User: The target is the bleomycin resistance protein from Pseudomonadota: MSTAQVQIATFVLAVNDLERSVRFYVDQLGFDEDFQVDGWAFLSRGACRLRLGHCPDAVPISKAQDHSWFAYLHVDDVQALYREVVKNGVEIWHPLGDKPWGMREFAIVTPDGHRIVFGQDLEGE

The starting binder is an antibody Fv: VH: QVQLVQSGAEVKKPGSSVKVSCKASGYSFIDLDISWVRQAPGQGLEYLGIIFPLWDLINYNEKFKGRVTITADKSTSTAYMELSSLRSEDTAVYYCARKSKILGKPGQSSYVWGQGTMVTVSS VL: DVVMTQSPLSLPVTLGQPASISCRSSQSLKGYSSSPMLYWFQQRPGQSPRRLIYKVSNRDSGVPDRFSGSGSGTDFTLKISRVEAEDVGVYYCMQALGPSITFGQGTKLEIK

Predicted complex (target, then binder):
Amino acid sequence: MSTAQVQIATFVLAVNDLERSVRFYVDQLGFDEDFQVDGWAFLSRGACRLRLGHCPDAVPISKAQDHSWFAYLHVDDVQALYREVVKNGVEIWHPLGDKPWGMREFAIVTPDGHRIVFGQDLEGE
Amino acid sequence: QVQLVQSGAEVKKPGSSVKVSCKASGYSFIDLDISWVRQAPGQGLEYLGIIFPLWDLINYNEKFKGRVTITADKSTSTAYMELSSLRSEDTAVYYCARKSKILGKPGQSSYVWGQGTMVTVSS
Amino acid sequence: DVVMTQSPLSLPVTLGQPASISCRSSQSLKGYSSSPMLYWFQQRPGQSPRRLIYKVSNRDSGVPDRFSGSGSGTDFTLKISRVEAEDVGVYYCMQALGPSITFGQGTKLEIK
């Protein structure tokens, strides 16, 4: 049996308009541009790694309806992040609220139609 | 605060190799990029290469490809740059530099340089 | 292979007067974001470089507001509205569009 371990995870997303998507993550979600190579952008914020690929011929994710969730991101101050993204004009899917499963969370939708949850453990706040 | 501390000055003979270390401390994000830059006496800044630990990616300046090796040790938060087949033209101060990611921390520098390591190549 | 060209290479300035440094790239520094991947560094005598400006016009923390950056495409400018004695040093522009990085030659700022 293999003893190989997964060492690092990266979110890889195909987007129809790479420039629009990069501007969104950088300007509105506060991601850093680490570098770009031939139709790929490599973005990060904290421990979150994101590779965006320019795929103009891909079926738009907005046609996936509720199947476009790709991440739940744990953050150290979800309320501060919520204020930041609202100030930056990010479309909110579910507003900030406390959930029965012990999380304070909110969800956004990106211009690409992807949905992301940001959450913080209420017990550890 | 993020700090980068480099190994001490070295005197080397032509044809040998040098390995400079760069240890990150403080609020270091060990997955951040570390670039290596040198400055010959009285000259400008020259890029050698960069390691992106977050992406397991290394990029080298084409001029130095084959002579420079960049590595990192996550357990010690230390990056290394090794330059082989040294020539007198390689005499320079070698810097590591790091993009410090700002995670809602006002006042943090977003780019930090090490103190520099003087490498002298002489016969 | 992005070449960065600075002018002037030597810049004597009277204390209290403005200074302007030009940086030209051999190709556009526009990335996928709205801001070009152009940075300015200052190296005071005997010190390591420090970043002043990131992505054309954004001042780093602790950088005085007398420093400003501007430009687009291939032409970029660093301005100091009123030069102080502590501003003596060498100023470099840098591009970081891809993983490869290139610096300009440097502009040595001196007080007349």

Where do they meet?

Reply: Mostly along the target's strands and a neighbouring helix. With each chain numbered sequentially, heavy-chain Phe52, Trp55 and Leu57 gather around target Phe35. Light-chain Tyr32 lies against target Leu18 and Gln36, while light-chain Ser33 and Lys55 engage target Glu33. All structures and binding outcomes here are computer predictions, not measurements.

User: Taking this design as the reference, does valine in place of heavy-chain Phe52 damage the interface?

Reply: Phe52, in CDR-H2, rests against target Phe35. With valine, binding is predicted to hold. Valine still reaches Phe35, so a smaller hydrophobic group seems sufficient, although some contacts shift elsewhere. The reference changes only when a mutant improves on it, so Phe52 stays.

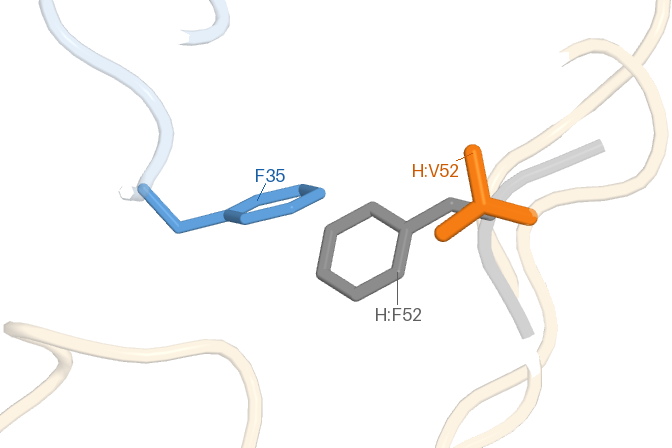
Valine (orange) in place of heavy-chain Phe52 (gray, overlaid), beside target Phe35 (blue). Only one of the repeated predictions is pictured each time, with dashes for its possible hydrogen bonds; the text goes by what most predictions agree on, which may be fewer bonds.

User: Is the mutant with tyrosine in place of heavy-chain Asp56 predicted to bind more tightly than the reference?

Reply: Asp56, in the same loop, only grazes target Ile8. The mutant is predicted to bind about as tightly. Tyrosine lies against Ile8 and hydrogen-bonds to target Gln7, but these contacts apparently add little.

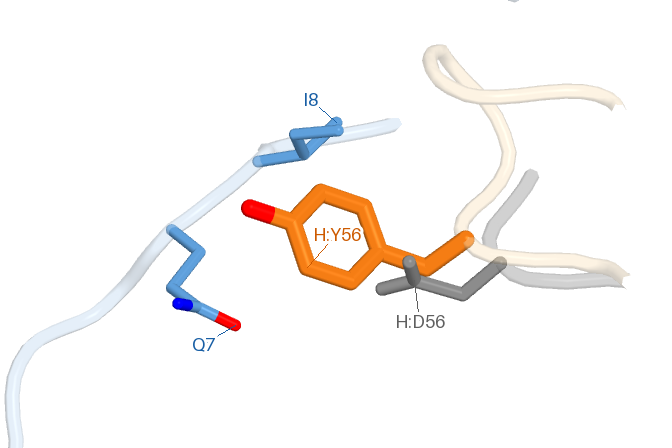
Tyrosine in place of heavy-chain Asp56, with target Gln7 and Ile8.

User: Is valine in place of heavy-chain Leu103 beneficial, detrimental or neutral?

Reply: Leu103 sits in CDR-H3 without a lasting target contact. The prediction is neutral. Valine makes none either, which probably explains why shortening the side chain matters so little.

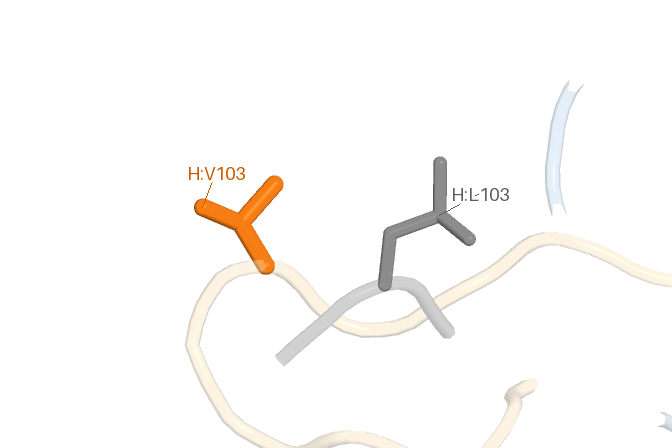
Valine in place of heavy-chain Leu103, with the leucine overlaid.

User: Does phenylalanine in place of heavy-chain Leu57 harm the interface?

Reply: Leu57 belongs to the CDR-H2 cluster around target Phe35. Binding is expected to hold. The new ring touches the same residue, suggesting that aromatic and aliphatic side chains serve about equally here.

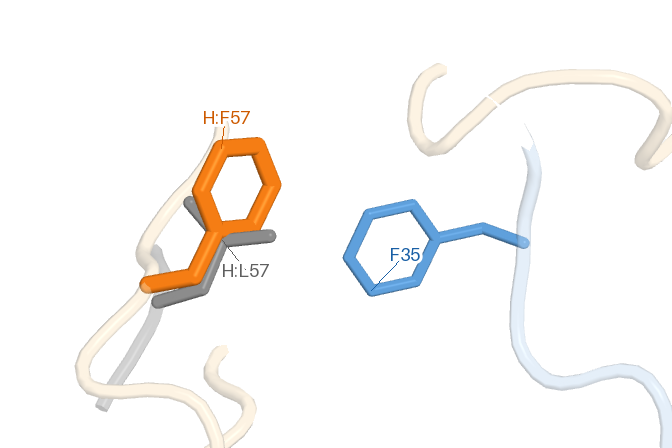
Phenylalanine in place of heavy-chain Leu57, beside target Phe35.

User: Does glutamine in place of light-chain Lys30 make the modelled binding tighter?

Reply: Lys30, in CDR-L1, just brushes target Glu19 and Gln36. The mutant is predicted to bind less tightly. It cannot be placed reliably on the target, so its contacts are unknown. Lysine's positive charge may help near acidic Glu19 even without close contact.

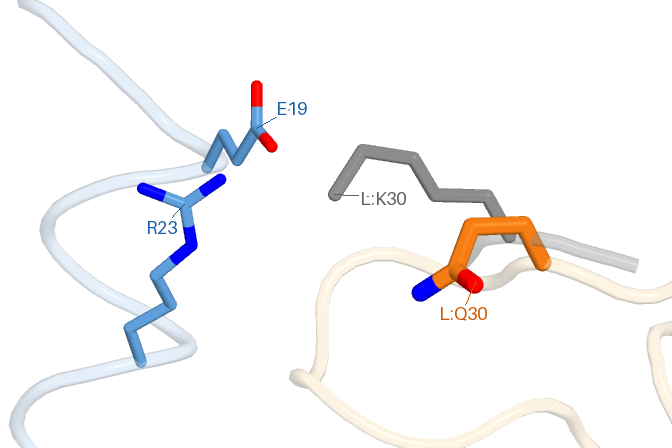
Glutamine in place of light-chain Lys30, with target Glu19 and Arg23.

User: Choose a label for asparagine in place of heavy-chain Leu57: beneficial, detrimental or neutral.

Reply: This is the leucine that leans on target Phe35. The prediction is detrimental, and no dependable bound structure emerges. Since leucine and phenylalanine both serve, a small polar amide probably makes a poor neighbour for the target's ring.

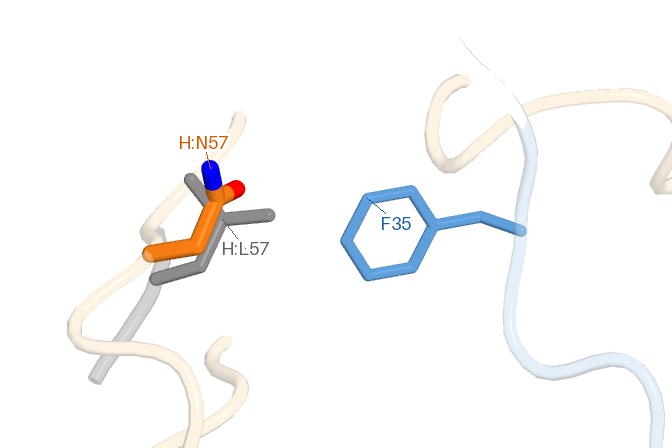
Asparagine in place of heavy-chain Leu57, overlaid on the reference beside target Phe35.

User: Can you tell me whether glycine in place of light-chain Ser34 damages the interface?

Reply: Ser34, in CDR-L1, touches Arg23 on the target's helix. The mutation is predicted to benefit binding, and this mutant becomes the reference. Glycine has no steady target contact, so contacts do not explain the gain. Its backbone freedom may help the loop settle.

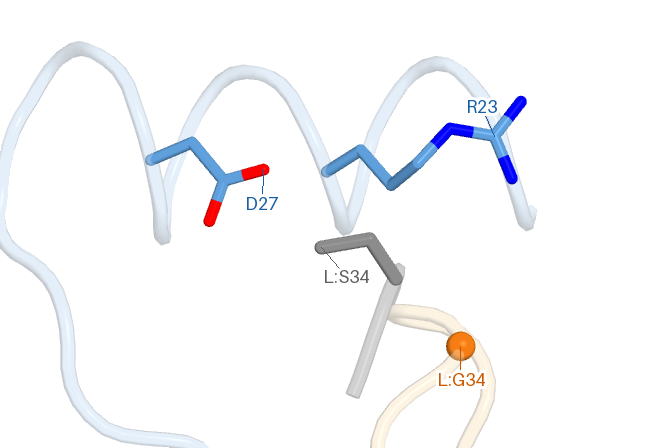
Glycine in place of light-chain Ser34, with target Arg23 and Asp27.

User: Is asparagine in place of light-chain Tyr32 predicted to give tighter binding than this reference?

Reply: Tyr32 now lies against target Leu18, Glu19, Val22, Gln36 and Ala41, with hydrogen bonds to Gln36 and the Gly39 backbone. Predicted binding is less tight. Asparagine hydrogen-bonds to target Glu33 and Gln36 but gives up Glu19, Ala41 and Gly39, and light-chain Ser33 loses its bond to Glu33. The new polar bonds seemingly cannot replace the ring's broad coverage.

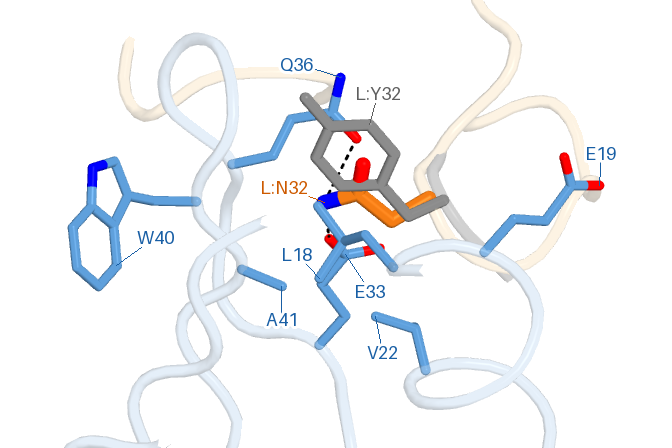
Asparagine in place of light-chain Tyr32, with target Leu18, Glu19, Val22, Glu33, Gln36 and Ala41.

User: Is aspartate in place of light-chain Ser33 beneficial, detrimental or neutral?

Reply: Ser33 hydrogen-bonds to target Glu33 through both side chain and backbone. The computed effect is detrimental. Aspartate touches target Val22 but loses those bonds and puts a negative charge beside Glu33, where repulsion is likely.

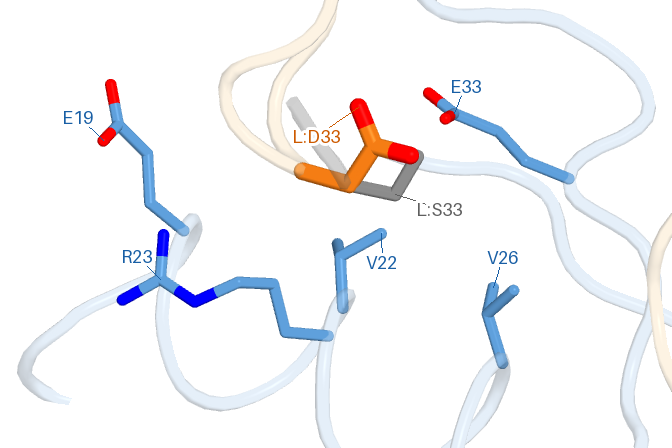
Aspartate in place of light-chain Ser33, with target Val22 and Glu33.

User: Does tryptophan in place of light-chain Ser33 damage the interface?

Reply: The serine sits directly against target Glu33. With tryptophan, predicted binding suffers greatly. There is no trustworthy structure to inspect, but the bulky ring may not fit between Glu33 and the target's helix.

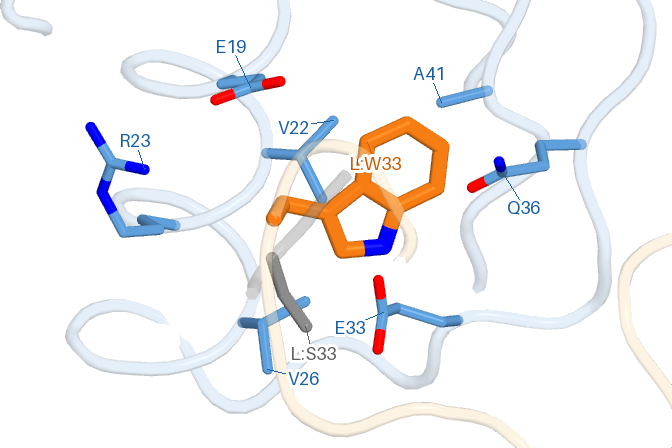
Tryptophan in place of light-chain Ser33, overlaid on the reference near target Val22, Arg23, Val26 and Glu33.

User: Is the mutant with tyrosine in place of heavy-chain Trp55 expected to bind more tightly?

Reply: Trp55, in CDR-H2, spreads over target Thr10, Phe35, Phe42, Leu43 and Arg49 through Arg51, and hydrogen-bonds to Asp34. Modelled binding is about as tight. Tyrosine keeps only Phe35, Phe42 and Arg51, so an aromatic ring over this patch may supply most of what matters.

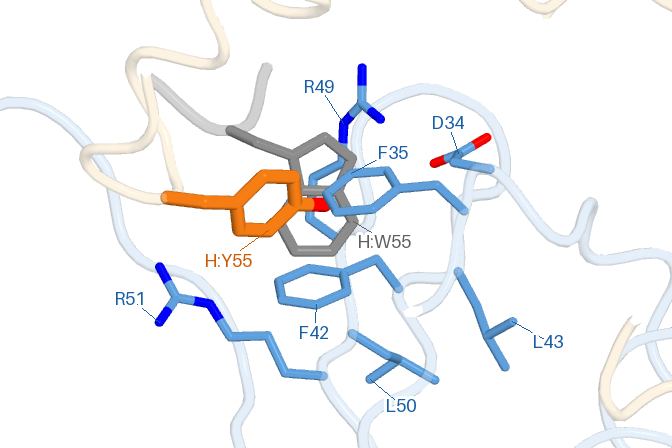
Tyrosine in place of heavy-chain Trp55, with target Asp34, Phe35, Phe42 and Arg51.

User: Which label fits serine in place of heavy-chain Leu32: beneficial, detrimental or neutral?

Reply: Leu32, in CDR-H1, has no persistent target contact. The prediction is beneficial, so the mutation joins light-chain Gly34 in the reference. Serine also stays off the target. Elsewhere, the light-chain Tyr32 backbone gains a hydrogen bond to target Glu33, while heavy-chain Pro106 and Gly107 lose contacts with target Arg45 and Gly30. The effect may be indirect, through loop positioning.

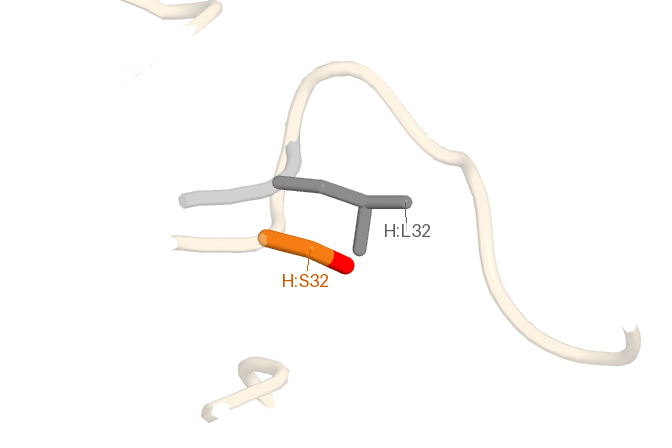
Serine in place of heavy-chain Leu32.

User: Does threonine in place of light-chain Pro36 harm the interface?

Reply: Pro36 lies in CDR-L1 with no stable hold on the target. Binding is predicted to benefit, and the reference takes on this mutation too. Threonine adds no target contact, and light-chain Met37 loses its contact with target Glu33, so the contacts offer no explanation. Releasing proline's backbone constraint may help the loop.

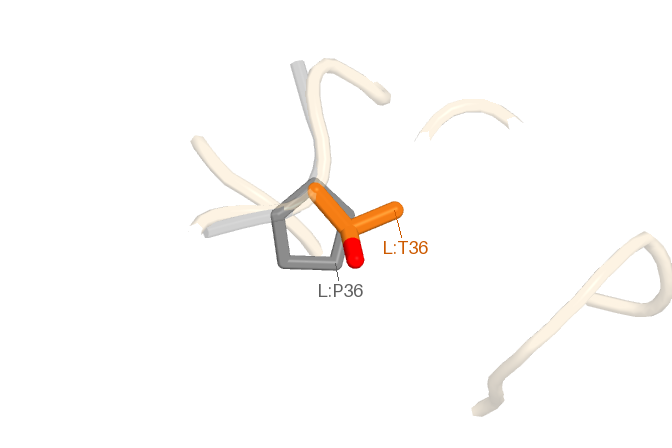
Threonine in place of light-chain Pro36.

User: Does proline in place of heavy-chain Leu103 tighten the predicted binding?

Reply: Leu103 still lacks a regular partner on the target. The mutant is expected to bind about as tightly. Proline finds no partner either, and backbone hydrogen bonds from light-chain Tyr32 to target Glu33 and light-chain Leu97 to target Gln36 disappear at no evident cost. As with valine, the position looks tolerant.

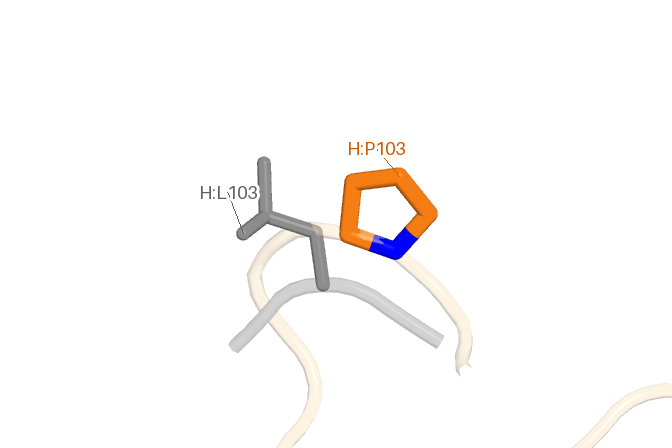
Proline in place of heavy-chain Leu103.

User: Is isoleucine in place of heavy-chain Pro53 beneficial, detrimental or neutral?

Reply: Pro53, in CDR-H2, does not steadily touch the target. The computed effect is neutral. Isoleucine also stays clear, while heavy-chain Trp55 picks up target Thr10. The loop seems able to present its contacting residues without this proline.

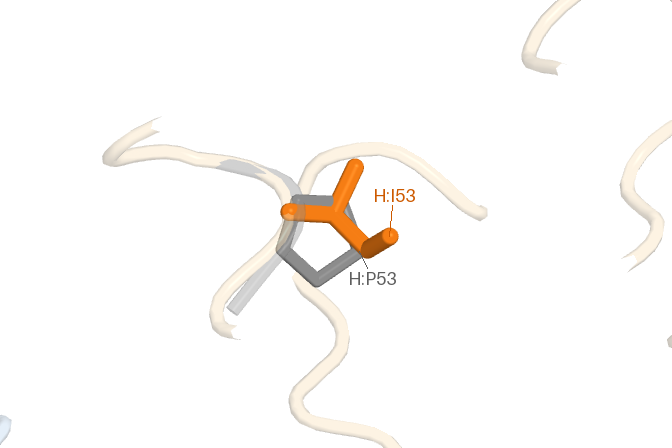
Isoleucine in place of heavy-chain Pro53.

User: Does lysine in place of light-chain Ser33 damage the interface?

Reply: Ser33 still hydrogen-bonds to target Glu33. Predicted binding suffers greatly, and the mutant has no reliable placement. Opposite charges might seem a good match, but alongside aspartate and tryptophan, this suggests a confined spot suited to a small, uncharged side chain.

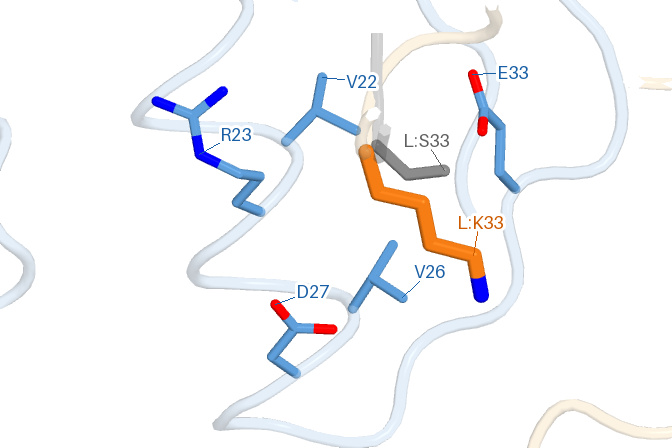
Lysine in place of light-chain Ser33, overlaid on the reference near target Val22, Arg23, Asp27 and Glu33.

User: Is the mutant with tyrosine in place of heavy-chain Leu54 expected to bind more tightly?

Reply: Leu54, in CDR-H2, rests on target Arg49 and hydrogen-bonds to it through its own backbone. Predicted binding is about as tight. Tyrosine keeps those contacts, touches target Ser44 and bonds to the backbones of target Gly46 and Cys48. The cost of stripping water from these polar groups may offset the additions.

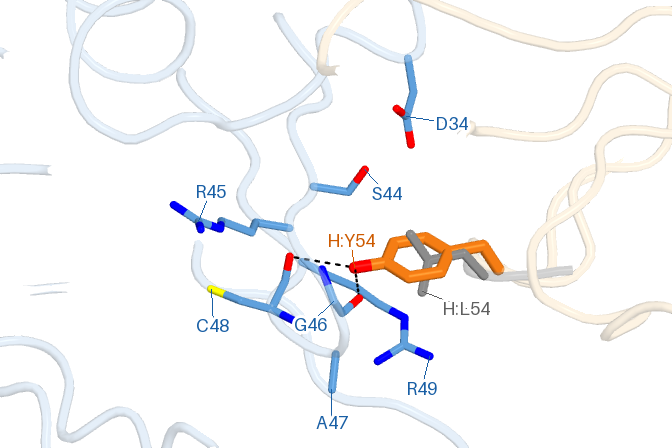
Tyrosine in place of heavy-chain Leu54, with target Ser44, Gly46, Cys48 and Arg49.

User: Which design ranks best overall?

Reply: The one with glycine in place of light-chain Ser34, serine in place of heavy-chain Leu32 and threonine in place of light-chain Pro36. Its predicted binding is far better than the starting design's, though confidence in the modelled interface is moderate.

Its sequence is: VH: QVQLVQSGAEVKKPGSSVKVSCKASGYSFIDSDISWVRQAPGQGLEYLGIIFPLWDLINYNEKFKGRVTITADKSTSTAYMELSSLRSEDTAVYYCARKSKILGKPGQSSYVWGQGTMVTVSS VL: DVVMTQSPLSLPVTLGQPASISCRSSQSLKGYSGSTMLYWFQQRPGQSPRRLIYKVSNRDSGVPDRFSGSGSGTDFTLKISRVEAEDVGVYYCMQALGPSITFGQGTKLEIK

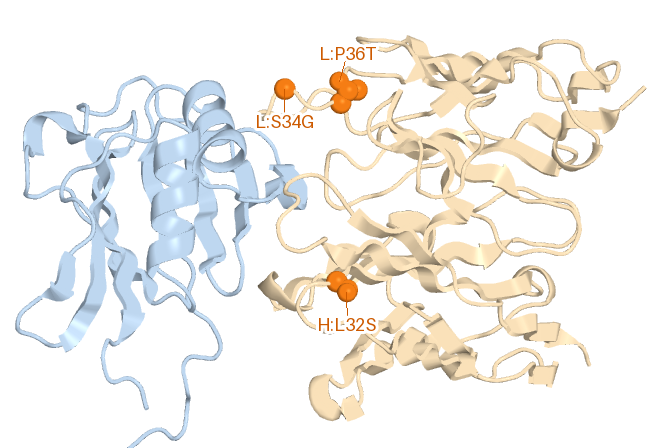
The final complex, with the target pale blue, the binder pale orange and side chains that differ from the start as orange spheres.

User: What does this target want from a binder?

Reply: The predictions favor hydrophobic cover for target Phe35 and Phe42: phenylalanine or valine at heavy-chain 52, tryptophan or tyrosine at 55, and leucine or phenylalanine at 57. In the best design, heavy-chain Leu54 also holds target Arg49, heavy-chain Lys101 forms a salt bridge with target Asp34, and light-chain Leu97 and Pro99 cover target Phe35 through Val37.

On the helix side, they favor lysine at light-chain 30, tyrosine's broad ring at 32, and a small serine at 33 bonding to target Glu33. They also favor light-chain Gly34 and Thr36 and heavy-chain Ser32, which probably act through loop shape.

They disfavor bulk or charge at light-chain 33, and polar amides at light-chain 30 and 32 or heavy-chain 57. Extra contacts alone, as with tyrosine at heavy-chain 54 or 56, bring no predicted gain.